# Fitting a helical minibinder to an HxlR family regulator

A lone tryptophan sits on a helix of our target, a DNA-binding HxlR family transcriptional regulator from Nonomuraea. Facing it is a minibinder of 82 residues in four helices.

Target sequence: MLVELGNGPRRFTQLERAIAGISRRMLTVSLRDLERNGLITRTVYPDSPPRVEYATTPLIEDIREPLEALTEWARLAAPAITAARRAYDGSADSHP

Starting binder: SLELQEAFENLSELIEEAGKLSPEIAKAGKKAKRLFSKKIAELEGEEEETEEIKALKSAAVFRLKAAAKDPKEKLLIAAIEQ

Structure prediction before any mutation:
């Protein structure tokens, strides 16, 4: 999410599409928490129809390097993690 | 800072486990752990929290809080919530 926003302002539907598997509820809660903590801004453009965009604050730039390293790790690990979760879900069918 | 320490430890465990899958994953994970550790140490050396400290703590806590809530989802949340 923060990496996606780091490339420029995004609308809710753009974030939903960019983050595979995220529900609208999870995205809404996450955006609210990030805004509350000052990590993103929410801008309402007062045109017709109104547009709402989310963008990172300048404060994010100081922590970009460690976050980018996490992103690279996740990019390499995600296929293996996804495969492990599929195997776990397929065999762990005792308590839904 | 205690919350940040716990969150970082949970992330470190996930990175360590994923690193067993290949040398490339282990290498990227080691870099991520080093940079996060270094940034945390830089920020904890300050008596008064700056806006940068608050941002790092919030981002780290946010990502790792989701991982800590459900052990089953740790791997997925850490991988997706970049």

All structures and outcomes here are computed rather than measured, with a model's score for the interface judging predicted binding. Each trial mutates the baseline, the best binder so far.

## Trial 1: S58A

Problem: Binder S58, on helix 3, rests against target N37 and L39. Does its hydroxyl matter?

Solution: The score is about level, so the baseline stays. The pose shifts and A58 only grazes N37, suggesting that the serine's contacts contribute little.

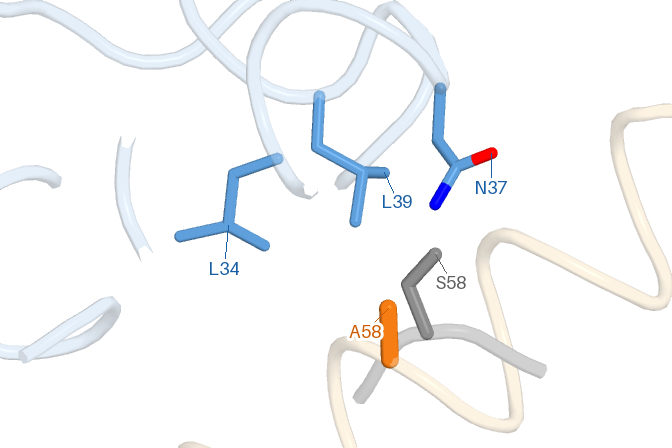
S58A near target L34, N37 and L39, with the old side chain gray, the new one orange and target residues blue. Each close-up shows one of several predicted models, with close polar atoms joined by dashes; only those that persist from model to model count as bonds in the text.

## Trial 2: L76Y

Problem: Binder L76, on helix 4, has no lasting contact with the target. Can a tyrosine there make a difference?

Solution: L76Y is superior by the score and enters the baseline. The tyrosine finds no stable partner either, but the pose moves and binder R63 gains a hydrogen bond to target T71. The benefit may be indirect.

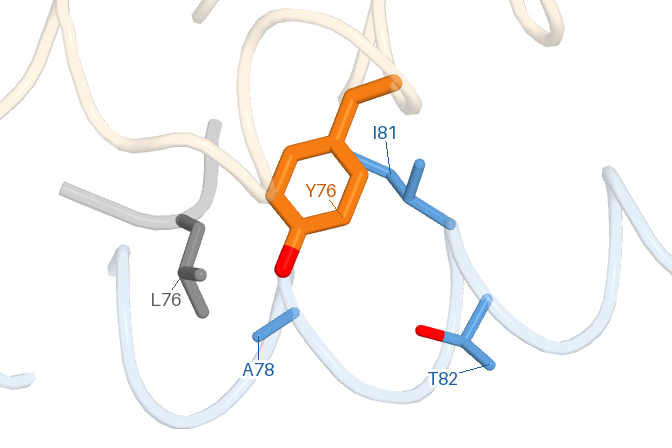
L76Y with target A78, I81 and T82.

## Trial 3: A28M

Problem: Binder A28, on helix 2, touches the target's tryptophan, W73. What does a longer side chain do?

Solution: The score hardly moves, and alanine stays. M28 reaches target E72, W73 and L76, while binder A18 loses W73, so gain and loss may cancel.

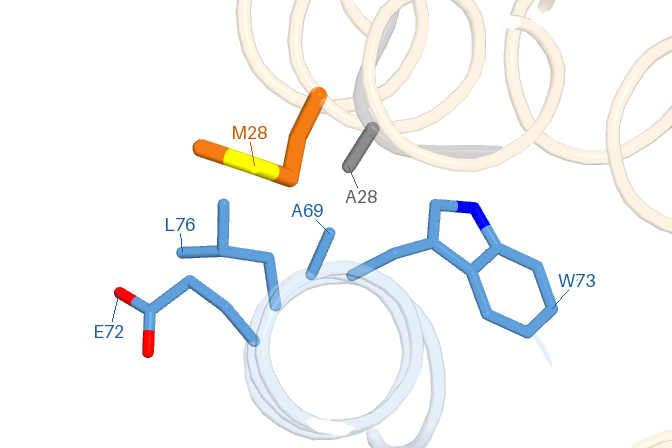
A28M with target A69, E72, W73 and L76.

## Trial 4: I25L+R63I

Problem: Binder I25 lies against target L76 and A77. Binder R63 meets target L67 and L70 and hydrogen-bonds to T71. How do leucine and isoleucine compare?

Solution: They roughly tie with the baseline, which stands. In a shifted pose, L25 adds target W73, and I63 sits on target L39 and L67 without the hydrogen bond. Contacts elsewhere come and go, apparently an even trade.

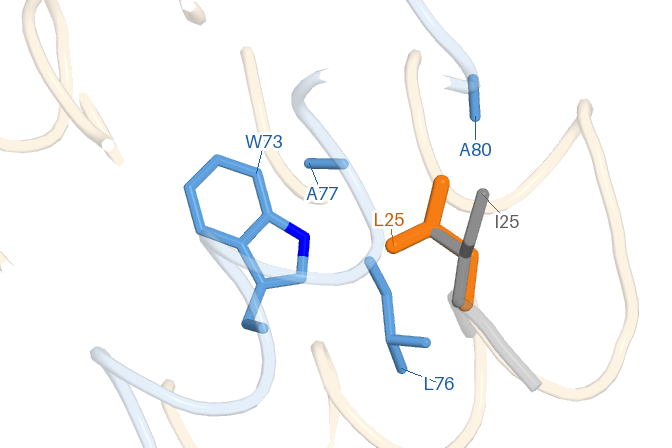
I25L with target W73, L76, A77 and A80.

## Trial 5: K74F+E81L

Problem: Neither K74 nor E81, on binder helix 4, touches the target consistently. What if both become hydrophobic?

Solution: By the score the pair is superior, and both are carried forward. The binder repositions, with F74 on target L70, T71 and A74 and L81 on target L34. Burying more nonpolar surface probably outweighs the loss of binder R63's hydrogen bond, though neither mutation can be credited alone.

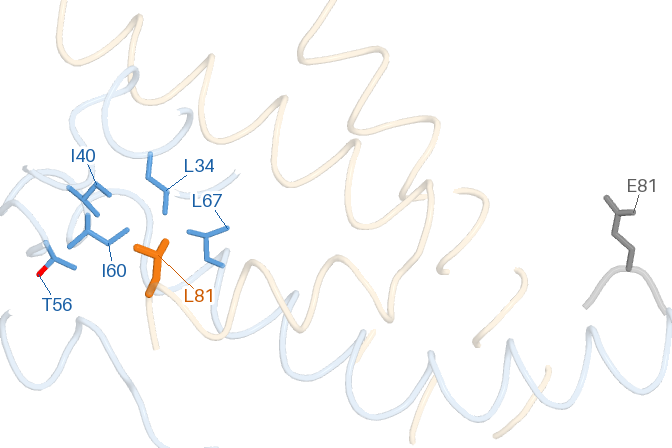
E81L with target L34, I40, T56, I60 and L67.

## Trial 6: L11F+K72A

Problem: Binder L11, on helix 1, contacts target L70 and W73, while binder K72 brushes target A78. What follows from enlarging one and trimming the other?

Solution: Little changes in the score, and neither is kept. F11 has the same partners as leucine and A72 only skims the target, so the pair seems to add little useful packing.

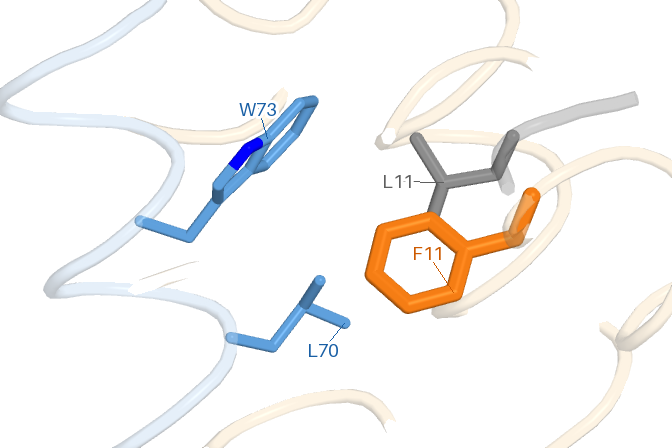
L11F with target L70 and W73.

## Trial 7: L11W+A59L

Problem: Binder L11 again starts on target L70 and W73, and binder A59 touches target L39. Suppose both grow?

Solution: The variant is inferior by the score and is set aside. W11 keeps the same partners and L59 adds target I63, but two hydrogen bonds disappear: binder S58 to target N37, and a backbone bond from binder I80 to target L5. Bulk at either position may nudge the chains out of alignment.

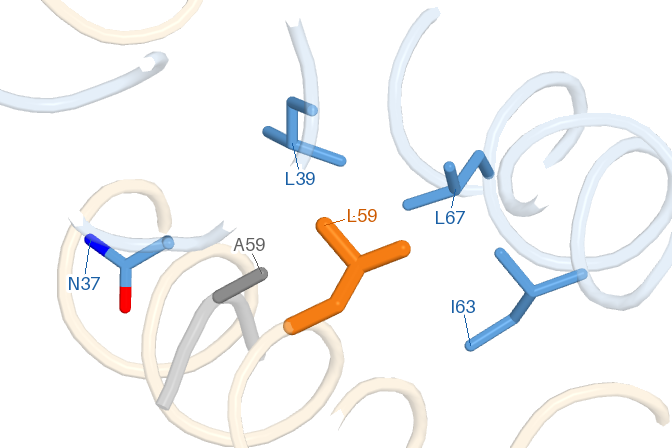
A59L with target N37, L39, I63 and L67.

## Trial 8: G29I

Problem: Binder G29, on helix 2, lightly touches target W73. What happens when it gains a branched side chain?

Solution: G29I is far inferior by the score, so glycine stays. The model cannot place this binder reliably. Glycine probably allows a close approach to the tryptophan that isoleucine obstructs.

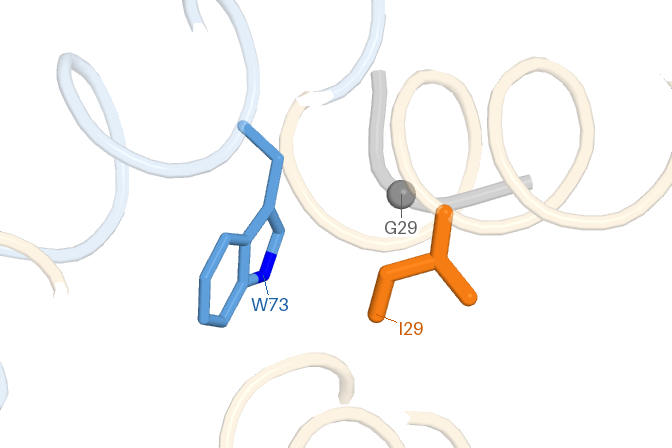
G29I with target W73.

## Trial 9: L64F+L81R

Problem: Binder L64 grazes target L70, and binder L81 rests on target L34. How do a ring and a positive charge fare?

Solution: Together they are inferior by the score, and the baseline holds. F64 still only grazes L70, R81 lies on target V3 instead of L34, and binder I80 loses its packing and backbone bond with target L5. A charge plausibly suits the nonpolar patch poorly, although L64F may share responsibility.

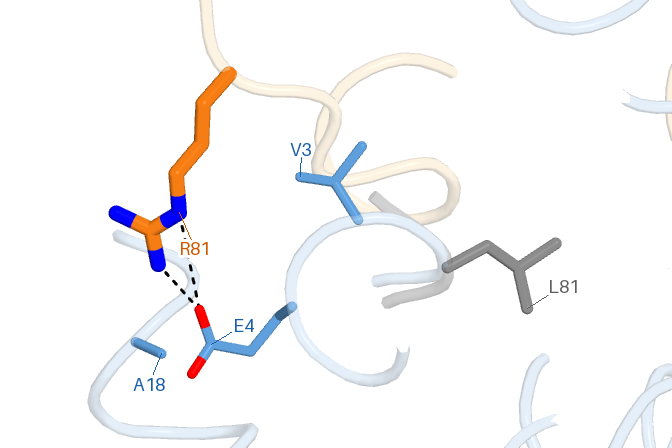
L81R with target V3, E4 and A18.

## Trial 10: E24M+I25Y+E73K

Problem: Binder E24 and I25 share target L76, with I25 also on A77, and binder E73 touches target M26. What do these three mutations, including a charge reversal, bring?

Solution: The result is a near tie, and none is retained. M24 stays on L76, Y25 adds target A80, and K73 forms a salt bridge with target D33. Losses elsewhere, including binder L21's contact with A80, may offset these gains.

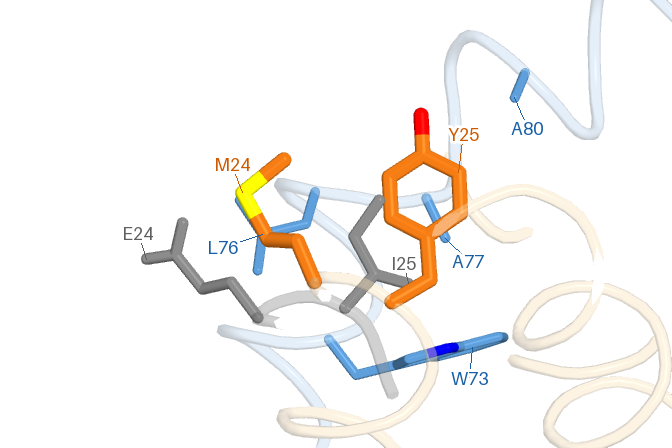
E24M+I25Y with target W73, L76, A77 and A80.

## Trial 11: I25F+A28W+F36S

Problem: Along binder helix 2, I25 meets target L76 and A77, A28 meets W73, and F36 covers P66, L67 and L70. What if two aromatic residues arrive and one leaves?

Solution: This combination is superior by the score and becomes the baseline. F25 adds target A80, W28 spans target E72, W73 and L76, and S36 scarcely reaches P66. Broad aromatic packing may help, but M28 and Y25 reach the same residues in variants that only tie, so the contacts leave the cause open.

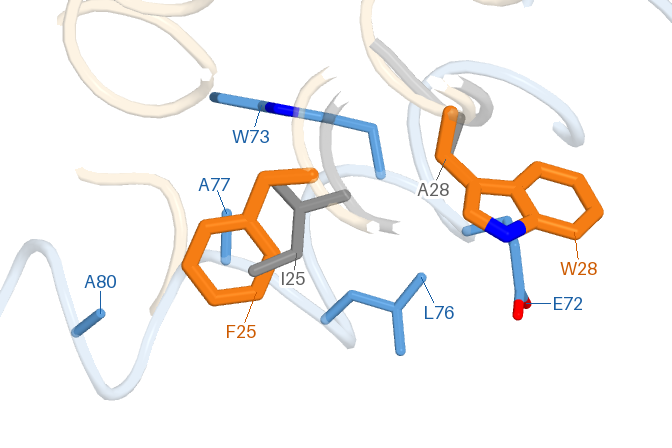
I25F+A28W with target E72, W73, L76, A77 and A80.

## Trial 12: D70Y+L81I

Problem: Binder D70, in a loop, brushes target R85. Binder L81 now nestles among target L34, L39, I60 and L67. What do a tyrosine and an isomer of leucine do?

Solution: The score ranks the pair far inferior, and both are dropped. No dependable pose emerges. Isoleucine's branch near the backbone may fit the pocket badly, or the loop may need its aspartate.

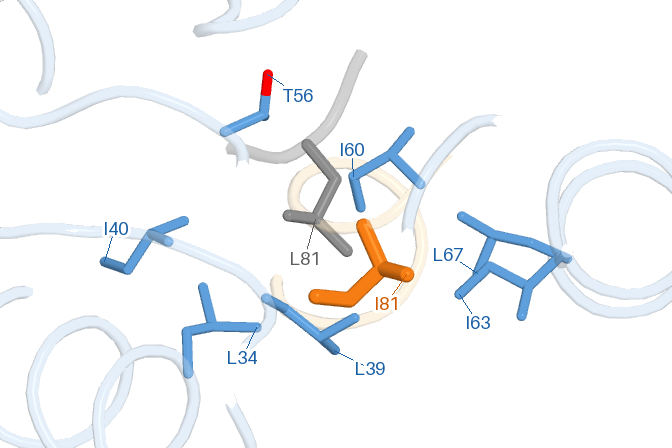
L81I with target L34, L39, I60 and L67.

## Trial 13: K31I+A32I+L35G

Problem: On binder helix 2, K31 skims target A69, A32 lies on A69 and L70, and L35 covers E65, P66 and A69. How does redistributing their bulk play out?

Solution: The baseline stays, as the variant is far inferior by the score. Its placement is uncertain. Crowding at 32, lost packing at 35 and glycine's tendency to loosen helices are all possible causes.

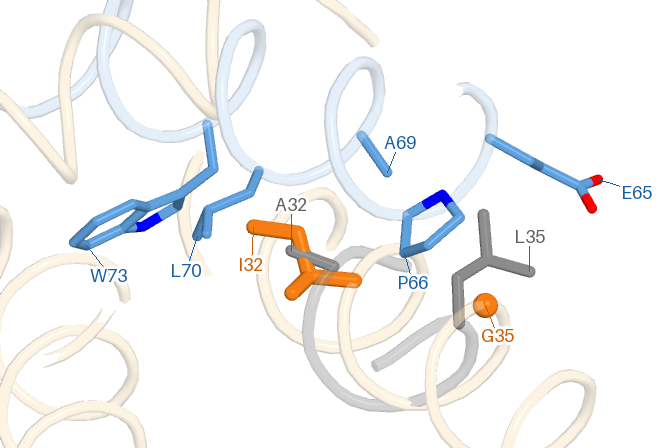
A32I+L35G with target E65, P66, A69, L70 and W73.

## Trial 14: F25I+R63I

Problem: Binder F25 touches target L76, A77 and A80, while binder R63 now leans on target I63. What if both become isoleucine, restoring the starting residue at 25?

Solution: The pair is superior by the score and is carried forward. I25 gives up A80, binder I63 settles on target L39 and L67, and binder L21 gains target I81. A nonpolar residue at 63 plausibly suits those leucines. Yet R63I is also part of the tie in trial 4, so any benefit seems to depend on its surroundings.

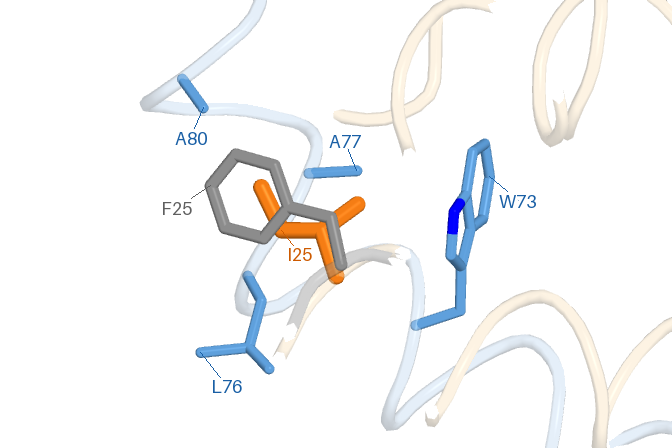
F25I with target W73, L76, A77 and A80.

## Trial 15: I80E+L81F

Problem: Binder I80 contacts target L5, I19, L27 and L34 and shares a backbone hydrogen bond with L5. Binder L81 meets target L34, L39 and I60. How are an acid and a ring received?

Solution: They are far inferior by the score and are discarded. Both leave their pockets: E80 hovers by target M1 and R75, and F81 moves to V3, E68 and T71. Binder Y76 also loses the contacts it has by now with target I19 and G21. The cost of burying a charge, excess bulk, or both may displace this end of the binder.

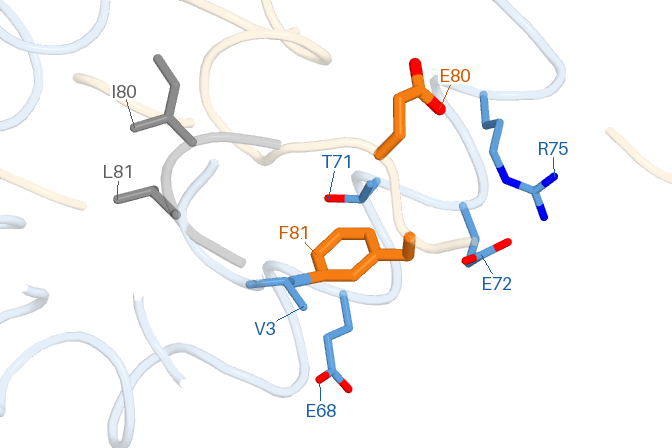
I80E+L81F with target V3, E68, T71, E72 and R75.

## Trial 16: A79K

Problem: Binder A79 touches target I19. What does lysine do here?

Solution: The score is essentially unchanged, and alanine remains. K79 still contacts I19, perhaps through its hydrocarbon stem while its charge stays in water.

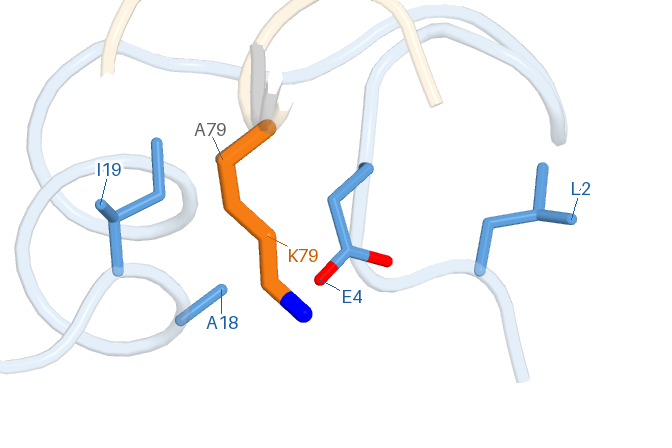
A79K with target L2, E4, A18 and I19.

## Trial 17: K39G+E52Q+E73D

Problem: Binder K39 rests on target P66 and hydrogen-bonds to the backbone of target D62, whose negative charge lies near that of binder E52. Binder E73 touches target M26. What is the net effect of mutating all three?

Solution: The variant scores about even with the baseline, which is kept. G39 loses its contacts, Q52 grazes target L59 and D62, and D73 stays on M26. Relief of charge repulsion may balance the lost bond.

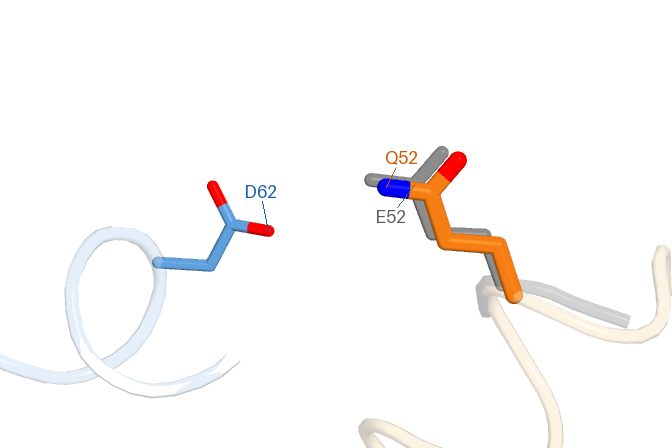
E52Q with target D62.

## What this target wants

The best design comes from trial 14 and is far superior to the start by the score. It carries A28W+F36S+R63I+K74F+L76Y+E81L, and its interface is predicted with confidence.

Final binder: SLELQEAFENLSELIEEAGKLSPEIAKWGKKAKRLSSKKIAELEGEEEETEEIKALKSAAVFILKAAAKDPKEFLYIAAILQ

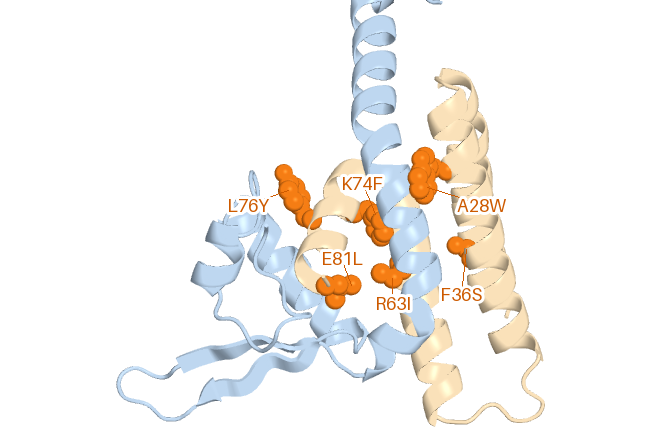
The final complex, with the target pale blue, the binder pale orange and side chains that differ from the start as orange spheres.

The predictions favor a hydrophobic face along the target helix bearing W73. Binder L11, L14, I15 and W28 surround the tryptophan, with I25, L35 and F74 extending the contact. They also favor keeping glycine at binder position 29 and, less certainly, alanine at 32.

A second favored region centers on target L34 and L39. Here the binder offers aromatic F62 and aliphatic I63, I80 and L81. Nearby, binder Y76 lies on the target loop from I19 to I22, and binder I80 and Q82 make backbone hydrogen bonds to target L5 and G6.

The predictions disfavor isoleucine at binder position 29 and, on evidence from combined mutations, charge at 80 or 81, reshaping L81, enlarging 11 and 59 together, and crowding 32 while stripping 35. Variants that add a salt bridge or ease a repulsion only tie, so closely fitted nonpolar side chains appear to matter most for predicted binding.